One leucine stands out on this target. It sits near the end of a helix that is otherwise crowded with charge, and it offers a binder a rare greasy foothold. Around it lie arginines, and across from the helix, strands carry several acids. What should a small helical protein place against such a mixed surface?

The target is a DUF3006 family protein from Halobacteria, and the chain shown may be only one domain of it. The binder is a 94-residue minibinder. Every structure here, and every stated effect on binding, comes from a prediction model and not from a laboratory test.

Target sequence: MSTYTAVVDRIVDGETAVLLLEESDGHDTQLDLPAGDLPTDAQREGAVLTVTLVDGAVTSIQYQPTATHERRESAQKRLDRLSTPLRERNEESADDGAEHDS

Starting binder: SNSKKKLVKKVGADRMYKIIKKIYGKELKKRLLEILKKAKKLEPSRKKEIEEIEKKVKKGEELDSKDKKIIAIYFLYQVVQNPRMLDRFIPVLN

Predicted starting complex, target first:
């Protein structure tokens, strides 16, 4: 019996969920299963799950909404840091006004 | 919305597209079509524009800068939704 934290990496053709099971050594193991086998609220990329395997078979899938939210918040903060810091220190005149030109 | 567009403007659409190509490698065509499919769901008002990009991708035709900008923005949407993608993106950016 092995319990993993897993992430939904992608949903292929609306039918197959590709999960990455996070190993303790930092290695990810890919597990594919029907998307309908996931909890309804977890049928989307980035959903964090707890997955239990017995003899290589999935016996439990539990959605972790708080962990999902926390990971997405952290990723957004990292992306924000990539997009803004030098602009505010050096060149303040070419800021948010230009983002509407498309 | 604003941080994704700002990052694409800062890096440039052509460079963002080169990064996306490097990340996806042999899977590029499949992954671009997945990005564009989700973009149509997120922004139905751009459906026709996105479908034209899909046609170019399926045919292997050259993408212009506007096409690459659209792809880059919705690629970053996926990066935020799946933090494992961010870990692939950061090292290639620099």
């Amino acid at each position: 019996m092995s319990t993993y934290t897993a992430v939904v990496d992608r949903i292929v053709d609306g039918e197959t969920a590709v999960l990455l099971l996070e190993e303790s050594d930092g290695h990810d193991t890919q597990l594919d299963l029907p998307a309908g086998d996931l909890p309804t609220d977890a049928q989307r990329e980035g959903a964090v799950l707890t997955v239990t395997l017995v003899d290589g078979a999935v016996t439990s899938i539990q959605y972790q909404p708080t962990a999902t939210h926390e990971r997405r918040e952290s990723a957004q903060k990292r992306l924000d840091r990539l997009s803004t810091p030098l602009r505010e220190r050096n060149e303040e005149s070419a800021d948010d006004g230009a983002e509407h030109d498309s | 919305s604003n941080s994704k567009k700002k990052l694409v403007k800062k890096v440039g659409a052509d460079r963002m597209y080169k990064i996306i190509k490097k990340i996806y490698g042999k899977e590029l065509k499949k992954r671009l079509l997945e990005i564009l499919k989700k973009a149509k769901k997120l922004e139905p008002s751009r459906k026709k524009e996105i479908e034209e990009i899909e046609k170019k991708v399926k045919k292997g035709e050259e993408l212009d800068s506007k096409d690459k900008k659209i792809i880059a923005i919705y690629f970053l949407y996926q990066v935020v939704q799946n933090p494992r993608m961010l870990d692939r993106f950061i090292p290639v950016l620099n």

The leucine is the target's L82. In the starting model, the binder's L7, I90 and L93 all rest against it, and K10 hydrogen-bonds to its backbone. Elsewhere, the binder's R84 forms salt bridges with the target's E22 and D28, D87 pairs with R78, and K38 pairs with E45. This design is the first incumbent, the running best against which each mutant is compared.

## I90H

What if I90, on the binder's last helix, becomes histidine? I90H is expected to reduce affinity, so the incumbent stays. I90 had been resting on the target's L82. For H90 the model settles on no trustworthy placement, so its new contacts can't be read. A likely reason is polarity: histidine is a poorer partner for a leucine than isoleucine is.

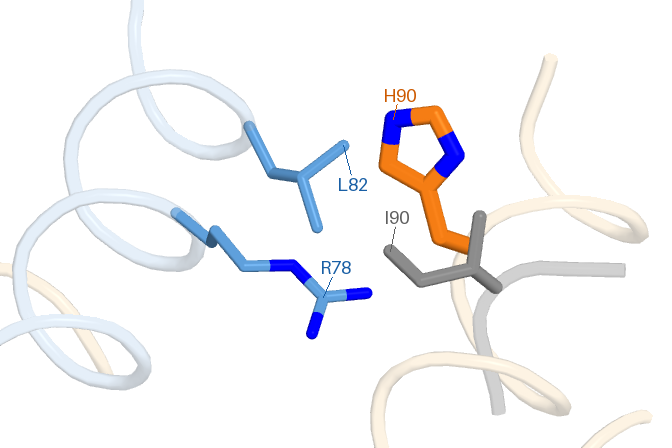
Close-up of I90H, with the old side chain in gray, the new one in orange and the target's R78 and L82 in blue. Dashes in these pictures mark polar contacts in a single prediction; only those that persist from model to model count as bonds in the text.

## R31Y and Q81R

What do R31Y, on the third helix, and Q81R, at the end of the fifth, do together? The pair is expected to reduce affinity, and the incumbent is kept. R31 lay against the target's R10, positive beside positive, while Q81 hydrogen-bonded to the target's R72. Neither new side chain is placed reliably. Q81R may be the costlier edit, since it brings a positive charge towards R72, but the mutant can't separate the two.

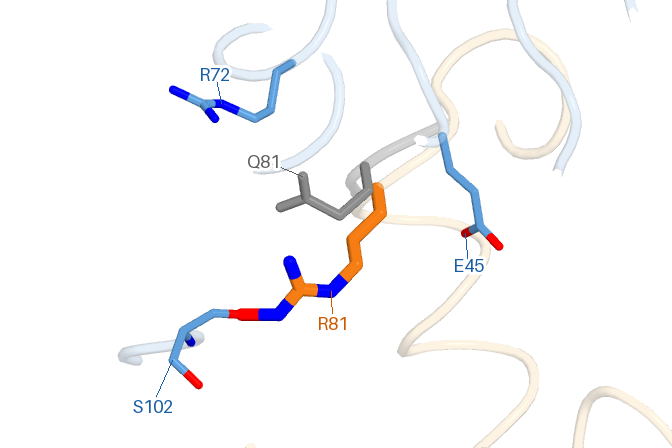
Close-up of Q81R, with the target's E45, R72 and S102 drawn.

## P83E and R84S

Can the start of the last helix take P83E and R84S at once? Affinity is expected to stay about the same, and the incumbent is not replaced. P83 had rested on the target's R71 and A75, and R84 had held E22 and D28 through salt bridges. Now E83 hydrogen-bonds to S74, touches A75 and forms a salt bridge with R78, while the short S84 only grazes D9 and L20. Perhaps the charge pairing gained at 83 makes up for what is lost at 84. Each edit's own effect remains hidden.

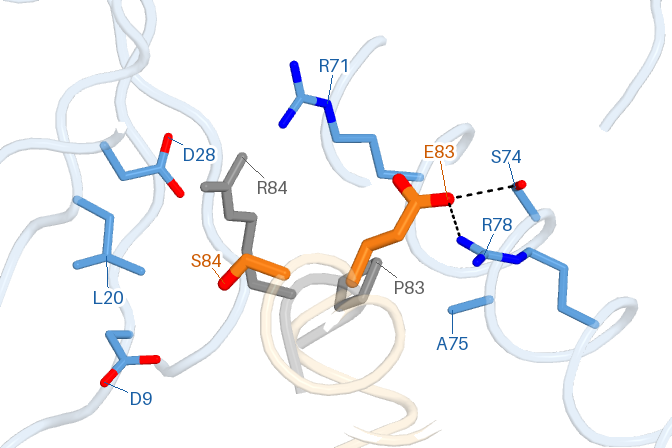
Close-up of P83E and R84S, with the target's D9, L20, D28, R71, S74, A75 and R78 drawn.

## K9R

Does it matter which positive residue sits at position 9, on the first helix? With K9R, little change in affinity is expected, and the incumbent holds its place. Neither K9 nor R9 keeps a steady contact with the target, and the charge is the same, which probably explains the small effect. The binder's L93 does lose its contact with the target's L82 in this model, without a visible penalty in the ranking.

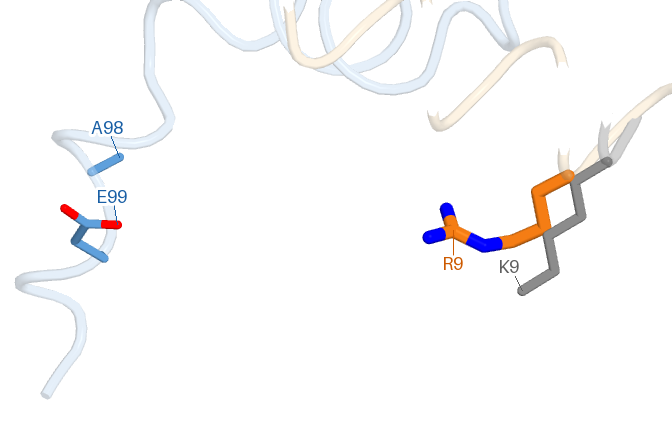
Close-up of K9R, with the target's A98 and E99 drawn.

## K6F and L93P

How does the binder fare with K6F on its first helix and L93P near its far end? This mutant is expected to reduce affinity, so the incumbent remains. K6 had only brushed the target's S83, whereas L93 had been resting on L82. The model gives neither F6 nor P93 a dependable position. One possible cause is the aromatic ring of F6, an awkward neighbor for a polar serine, but L93P could equally be to blame.

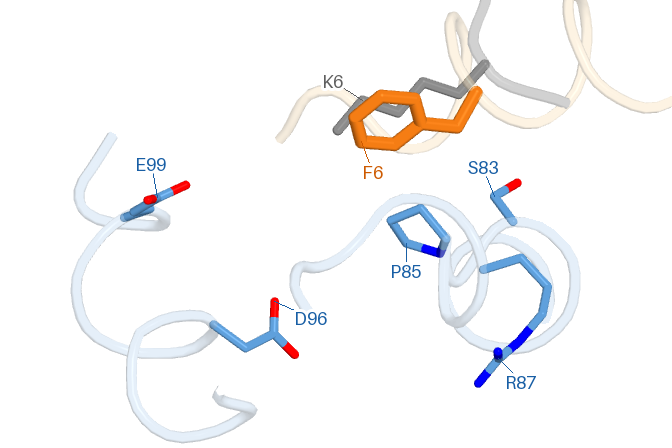
Close-up of K6F, with the target's S83, P85, R87, D96 and E99 drawn.

## V80L

Would a slightly larger greasy side chain help at position 80, on the fifth helix? V80L is expected to leave affinity about where it was, and the incumbent carries on. V80 touched the target's Q76, and L80 reaches A75 and L79 as well. Meanwhile the binder's S3 loses its hydrogen bond to Q76. The extra greasy contact and the lost polar one may roughly cancel.

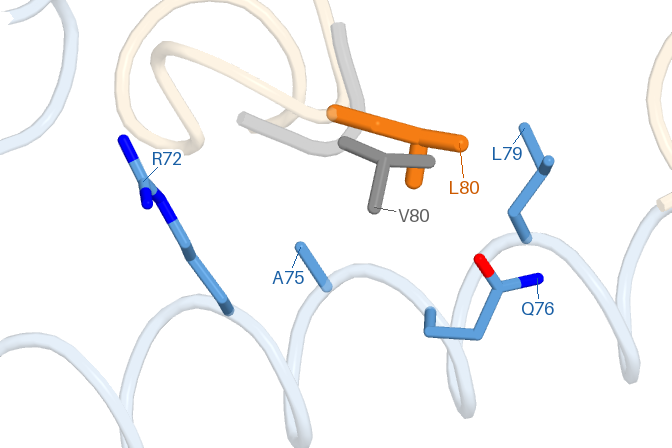
Close-up of V80L, with the target's R72, A75, Q76 and L79 drawn.

## S3N and K9E

What follows from S3N and K9E, both on the first helix? Together they are expected to reduce affinity, and the incumbent stands. S3 had hydrogen-bonded to the target's Q76 and D80 and nestled against D80, while K9 had no steady contact. In the mutant, neither new residue can be placed with confidence. Asparagine is larger than serine and may fit less well beside D80, though the charge reversal at position 9 could also contribute.

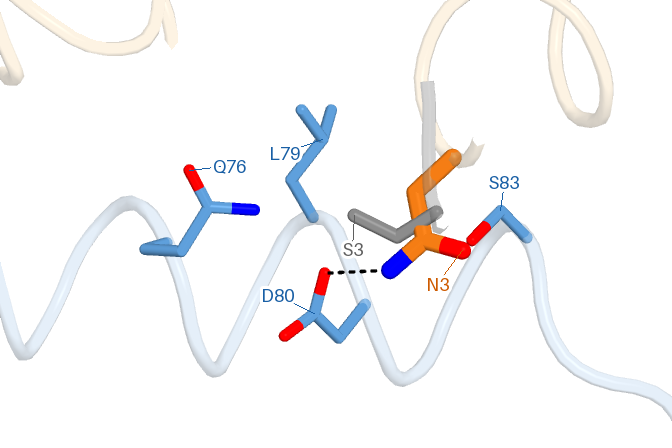
Close-up of S3N, with the target's Q76, L79, D80 and S83 drawn.

## R31Q and Q81E

Positions 31 and 81 change together again, this time as R31Q and Q81E. What is the result? The mutant is expected to enhance affinity and becomes the new incumbent. R31 had put its positive charge next to the target's R10, and the neutral Q31 merely grazes that residue. E81 forms a salt bridge with the target's R72, lies against it, and hydrogen-bonds to it through its own backbone. The shared explanation is probably charge: this side of the target is rich in arginine, so fewer positives and one more negative should suit it. How much each edit adds is unknown.

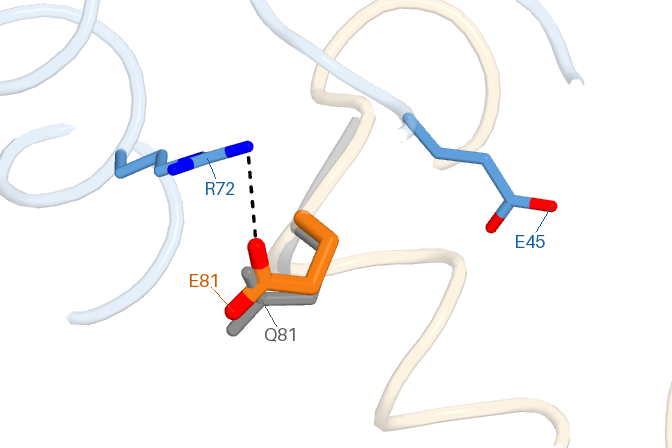
Close-up of Q81E, with the target's E45 and R72 drawn.

## I90W

Could a large aromatic side chain serve at position 90, with I90W made on the new incumbent? It is expected to reduce affinity, and the incumbent is unchanged. I90 again starts out against the target's L82, and W90 finds no position the model trusts. Tryptophan is greasy enough for a leucine, so its bulk is the likelier problem.

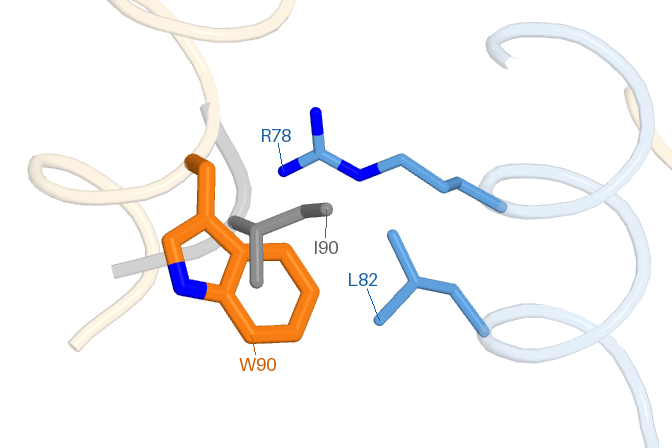
Close-up of I90W, with the target's R78 and L82 drawn.

## L86W and R88N

What happens when L86W and R88N are made on the last helix? Affinity is expected to be strongly reduced, and the incumbent stays. L86 had rested on the target's A75 and R78, while R88 had made only slight contact with D9 and L20. Both new side chains lack a reliable placement. The bulk of tryptophan may be too much for the space L86 filled, but R88N was present too, so the blame can't be assigned.

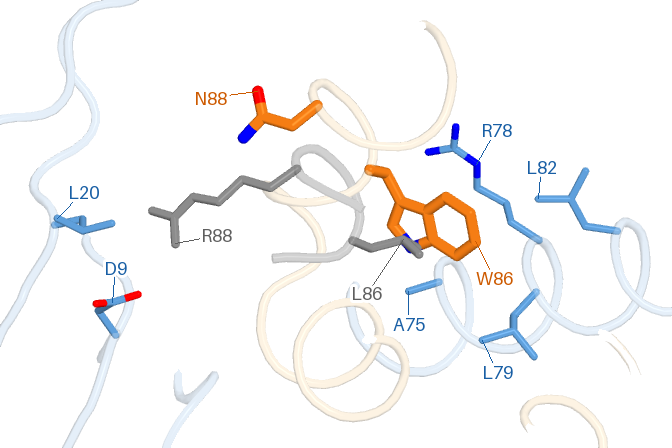
Close-up of L86W and R88N, with the target's D9, L20, A75, R78, L79 and L82 drawn.

## R84K

Does one positive residue do as well as another at position 84? R84K is expected to enhance affinity by a large margin, and it joins the incumbent. Like R84 before it, K84 forms salt bridges with the target's E22 and D28, but it also lies against V7, L20 and E22. It does so despite sitting near the positive R71. Nearby, the binder's Q78 now hydrogen-bonds to E45 and E81 gains a salt bridge with R44, while P83 gives up A75. Since the charge is unchanged, the slimmer shape of lysine is a plausible reason.

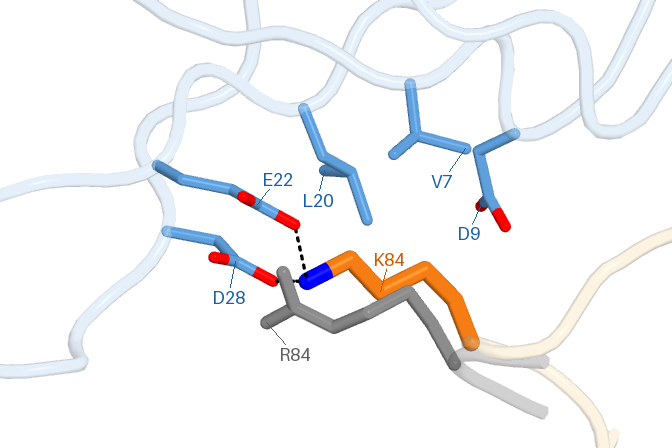
Close-up of R84K, with the target's V7, D9, L20, E22 and D28 drawn.

## K6R and I35Q

What do K6R, on the first helix, and I35Q, on the third, bring? The mutant is expected to enhance affinity, and both edits are carried forward. K6 had only skimmed the target's S83, and R6 hydrogen-bonds to it. I35 had no steady contact, and Q35 barely reaches E45. There are losses too: N82 leaves G46, L86 leaves R78, and I90 moves from L82 to R78. The new hydrogen bond may be part of the gain, but the edits were never tried apart.

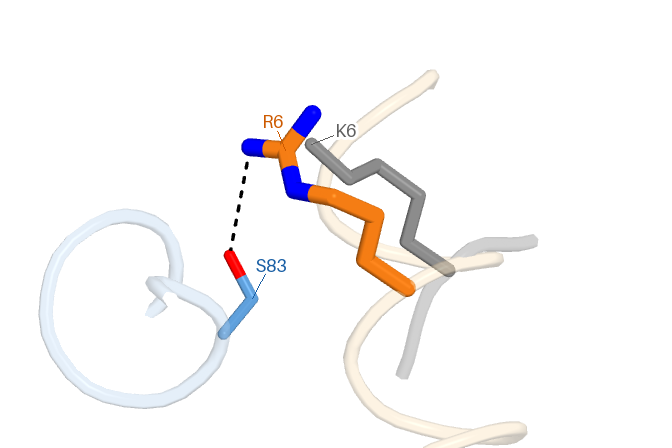
Close-up of K6R, with the target's S83 drawn.

## K84R

What if position 84 goes back to arginine, as K84R, in the present incumbent? Affinity is expected to fall sharply, so K84 is retained. K84 had lain against the target's V7, L20, E22 and D28, with salt bridges to both acids. R84 keeps only L20. The disturbance spreads: N82 loses its hydrogen bond to E45, P83 its contact with V7, and R88 its salt bridge with D9, although L86 regains R78. Charge can't account for this, because both residues are positive. Arginine's larger head is the more likely cause.

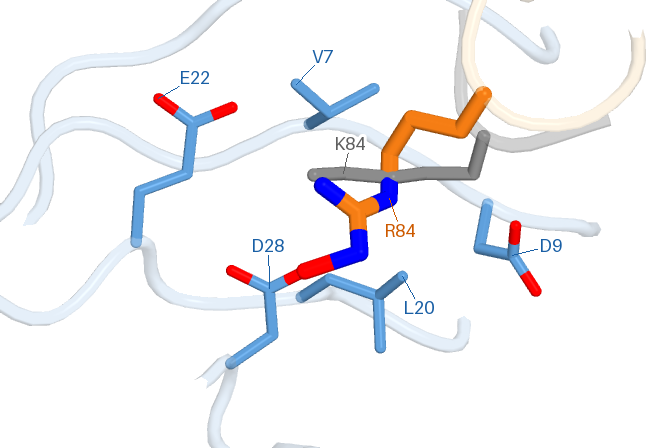
Close-up of K84R, with the target's V7, D9, L20, E22 and D28 drawn.

## P83Y and L86F

Do aromatic rings help at positions 83 and 86, as P83Y and L86F? The pair is expected to reduce affinity, and the incumbent stays as it was. At first sight the contacts suggest otherwise. Y83 touches the target's R71 and A75 and hydrogen-bonds to R78, and F86 covers A75, R78 and L79. Yet P83's contact with V7 is gone, L7 loses L79, and N82 gives up E45 for G46. Perhaps the larger side chains push their neighbors out of place, but the contacts alone don't settle it.

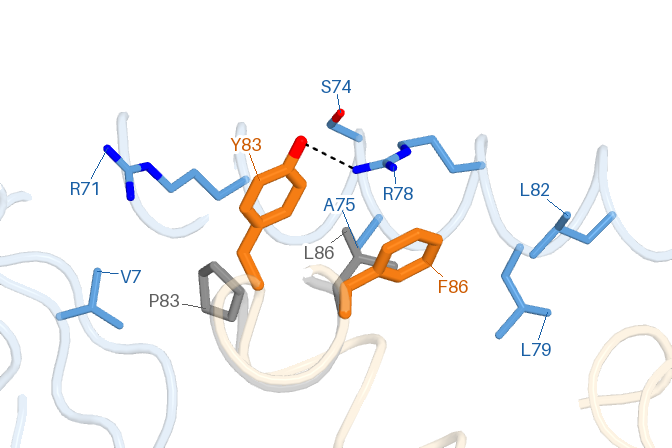
Close-up of P83Y and L86F, with the target's V7, R71, S74, A75, R78, L79 and L82 drawn.

## L7F and E81Q

How does the incumbent respond to L7F on the first helix and E81Q on the fifth? This mutant is expected to reduce affinity, and it is set aside. F7 keeps L7's contacts with the target's L79, L82 and S83 and adds L86. Q81 still lies against R72 and hydrogen-bonds to it through its backbone, but the salt bridges to R44 and R72 are gone. The whole binder also shifts, costing S3 its contacts with D80 and K10 its bond to the backbone of L82. Losing the negative charge beside two arginines is a reasonable suspect, though L7F may share the blame.

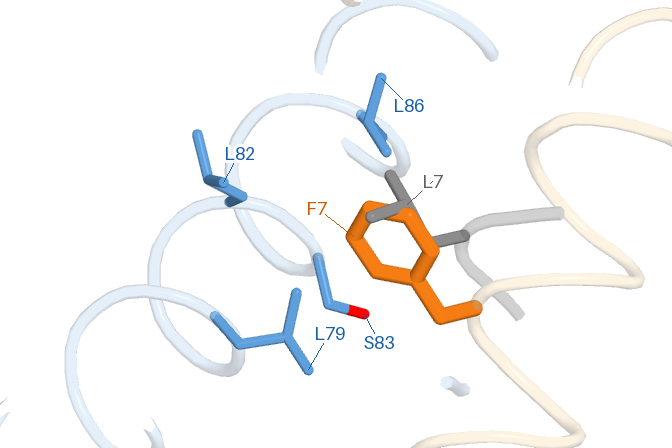
Close-up of L7F, with the target's L79, L82, S83 and L86 drawn.

## K84W and I90W

What do two tryptophans do on the last helix, as K84W and I90W? Affinity is expected to drop by a large margin, and the incumbent is kept. K84 had paired with the target's E22 and D28 and lain along V7 and L20, while I90 had rested on R78. Neither tryptophan is placed with confidence. An uncharged ring can't replace lysine's salt bridges, which may explain part of the loss, but the pair leaves the shares unknown.

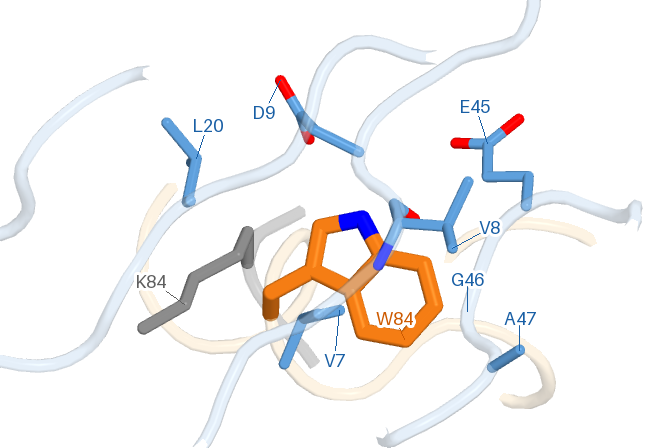
Close-up of K84W, laid onto the earlier design's pose, with the target's V7, V8, D9, L20, E45, G46 and A47 drawn.

## Which design comes out best?

The best is the incumbent carrying K6R, R31Q, I35Q, Q81E and R84K. It is expected to enhance affinity by a large margin over the starting binder, and its modelled interface is a confident one.

Final binder: SNSKKRLVKKVGADRMYKIIKKIYGKELKKQLLEQLKKAKKLEPSRKKEIEEIEKKVKKGEELDSKDKKIIAIYFLYQVVENPKMLDRFIPVLN

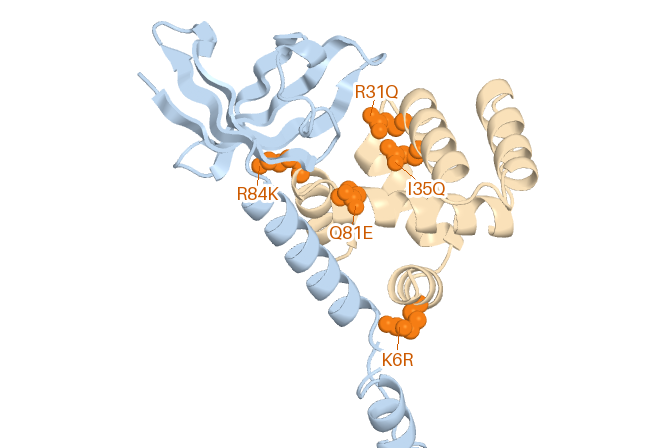
The whole final complex, with the target in pale blue, the binder in pale orange, and the side chains that differ from the start shown as orange spheres.

## What does this target want from a binder?

Above all, the predictions favor lysine at position 84, where it can meet the target's E22 and D28 and lie along V7 and L20. This is the clearest lesson, because exchanging arginine and lysine alone gives a large effect in both directions. A positive charge is not enough there; its shape seems to matter.

At position 81 they favor an acid facing R44 and R72. Glutamate came in with a gain and its removal went with a loss, but always beside another edit, so this lesson is probable, not proven. A positive charge there looks unwise.

The greasy positions want side chains of moderate size. Isoleucine is favored at 90, where histidine and tryptophan each did worse alone. Leucine looks sensible at 7 and 86, though the aromatic replacements there were tried only in pairs. Arginine at 6, near S83, and serine at 3, near Q76 and D80, also look worth keeping, with the same caution.

Some places seem forgiving: K9R and V80L changed little. The main things to avoid are bulky rings on the last helix, and extra positive charge facing the target's arginines.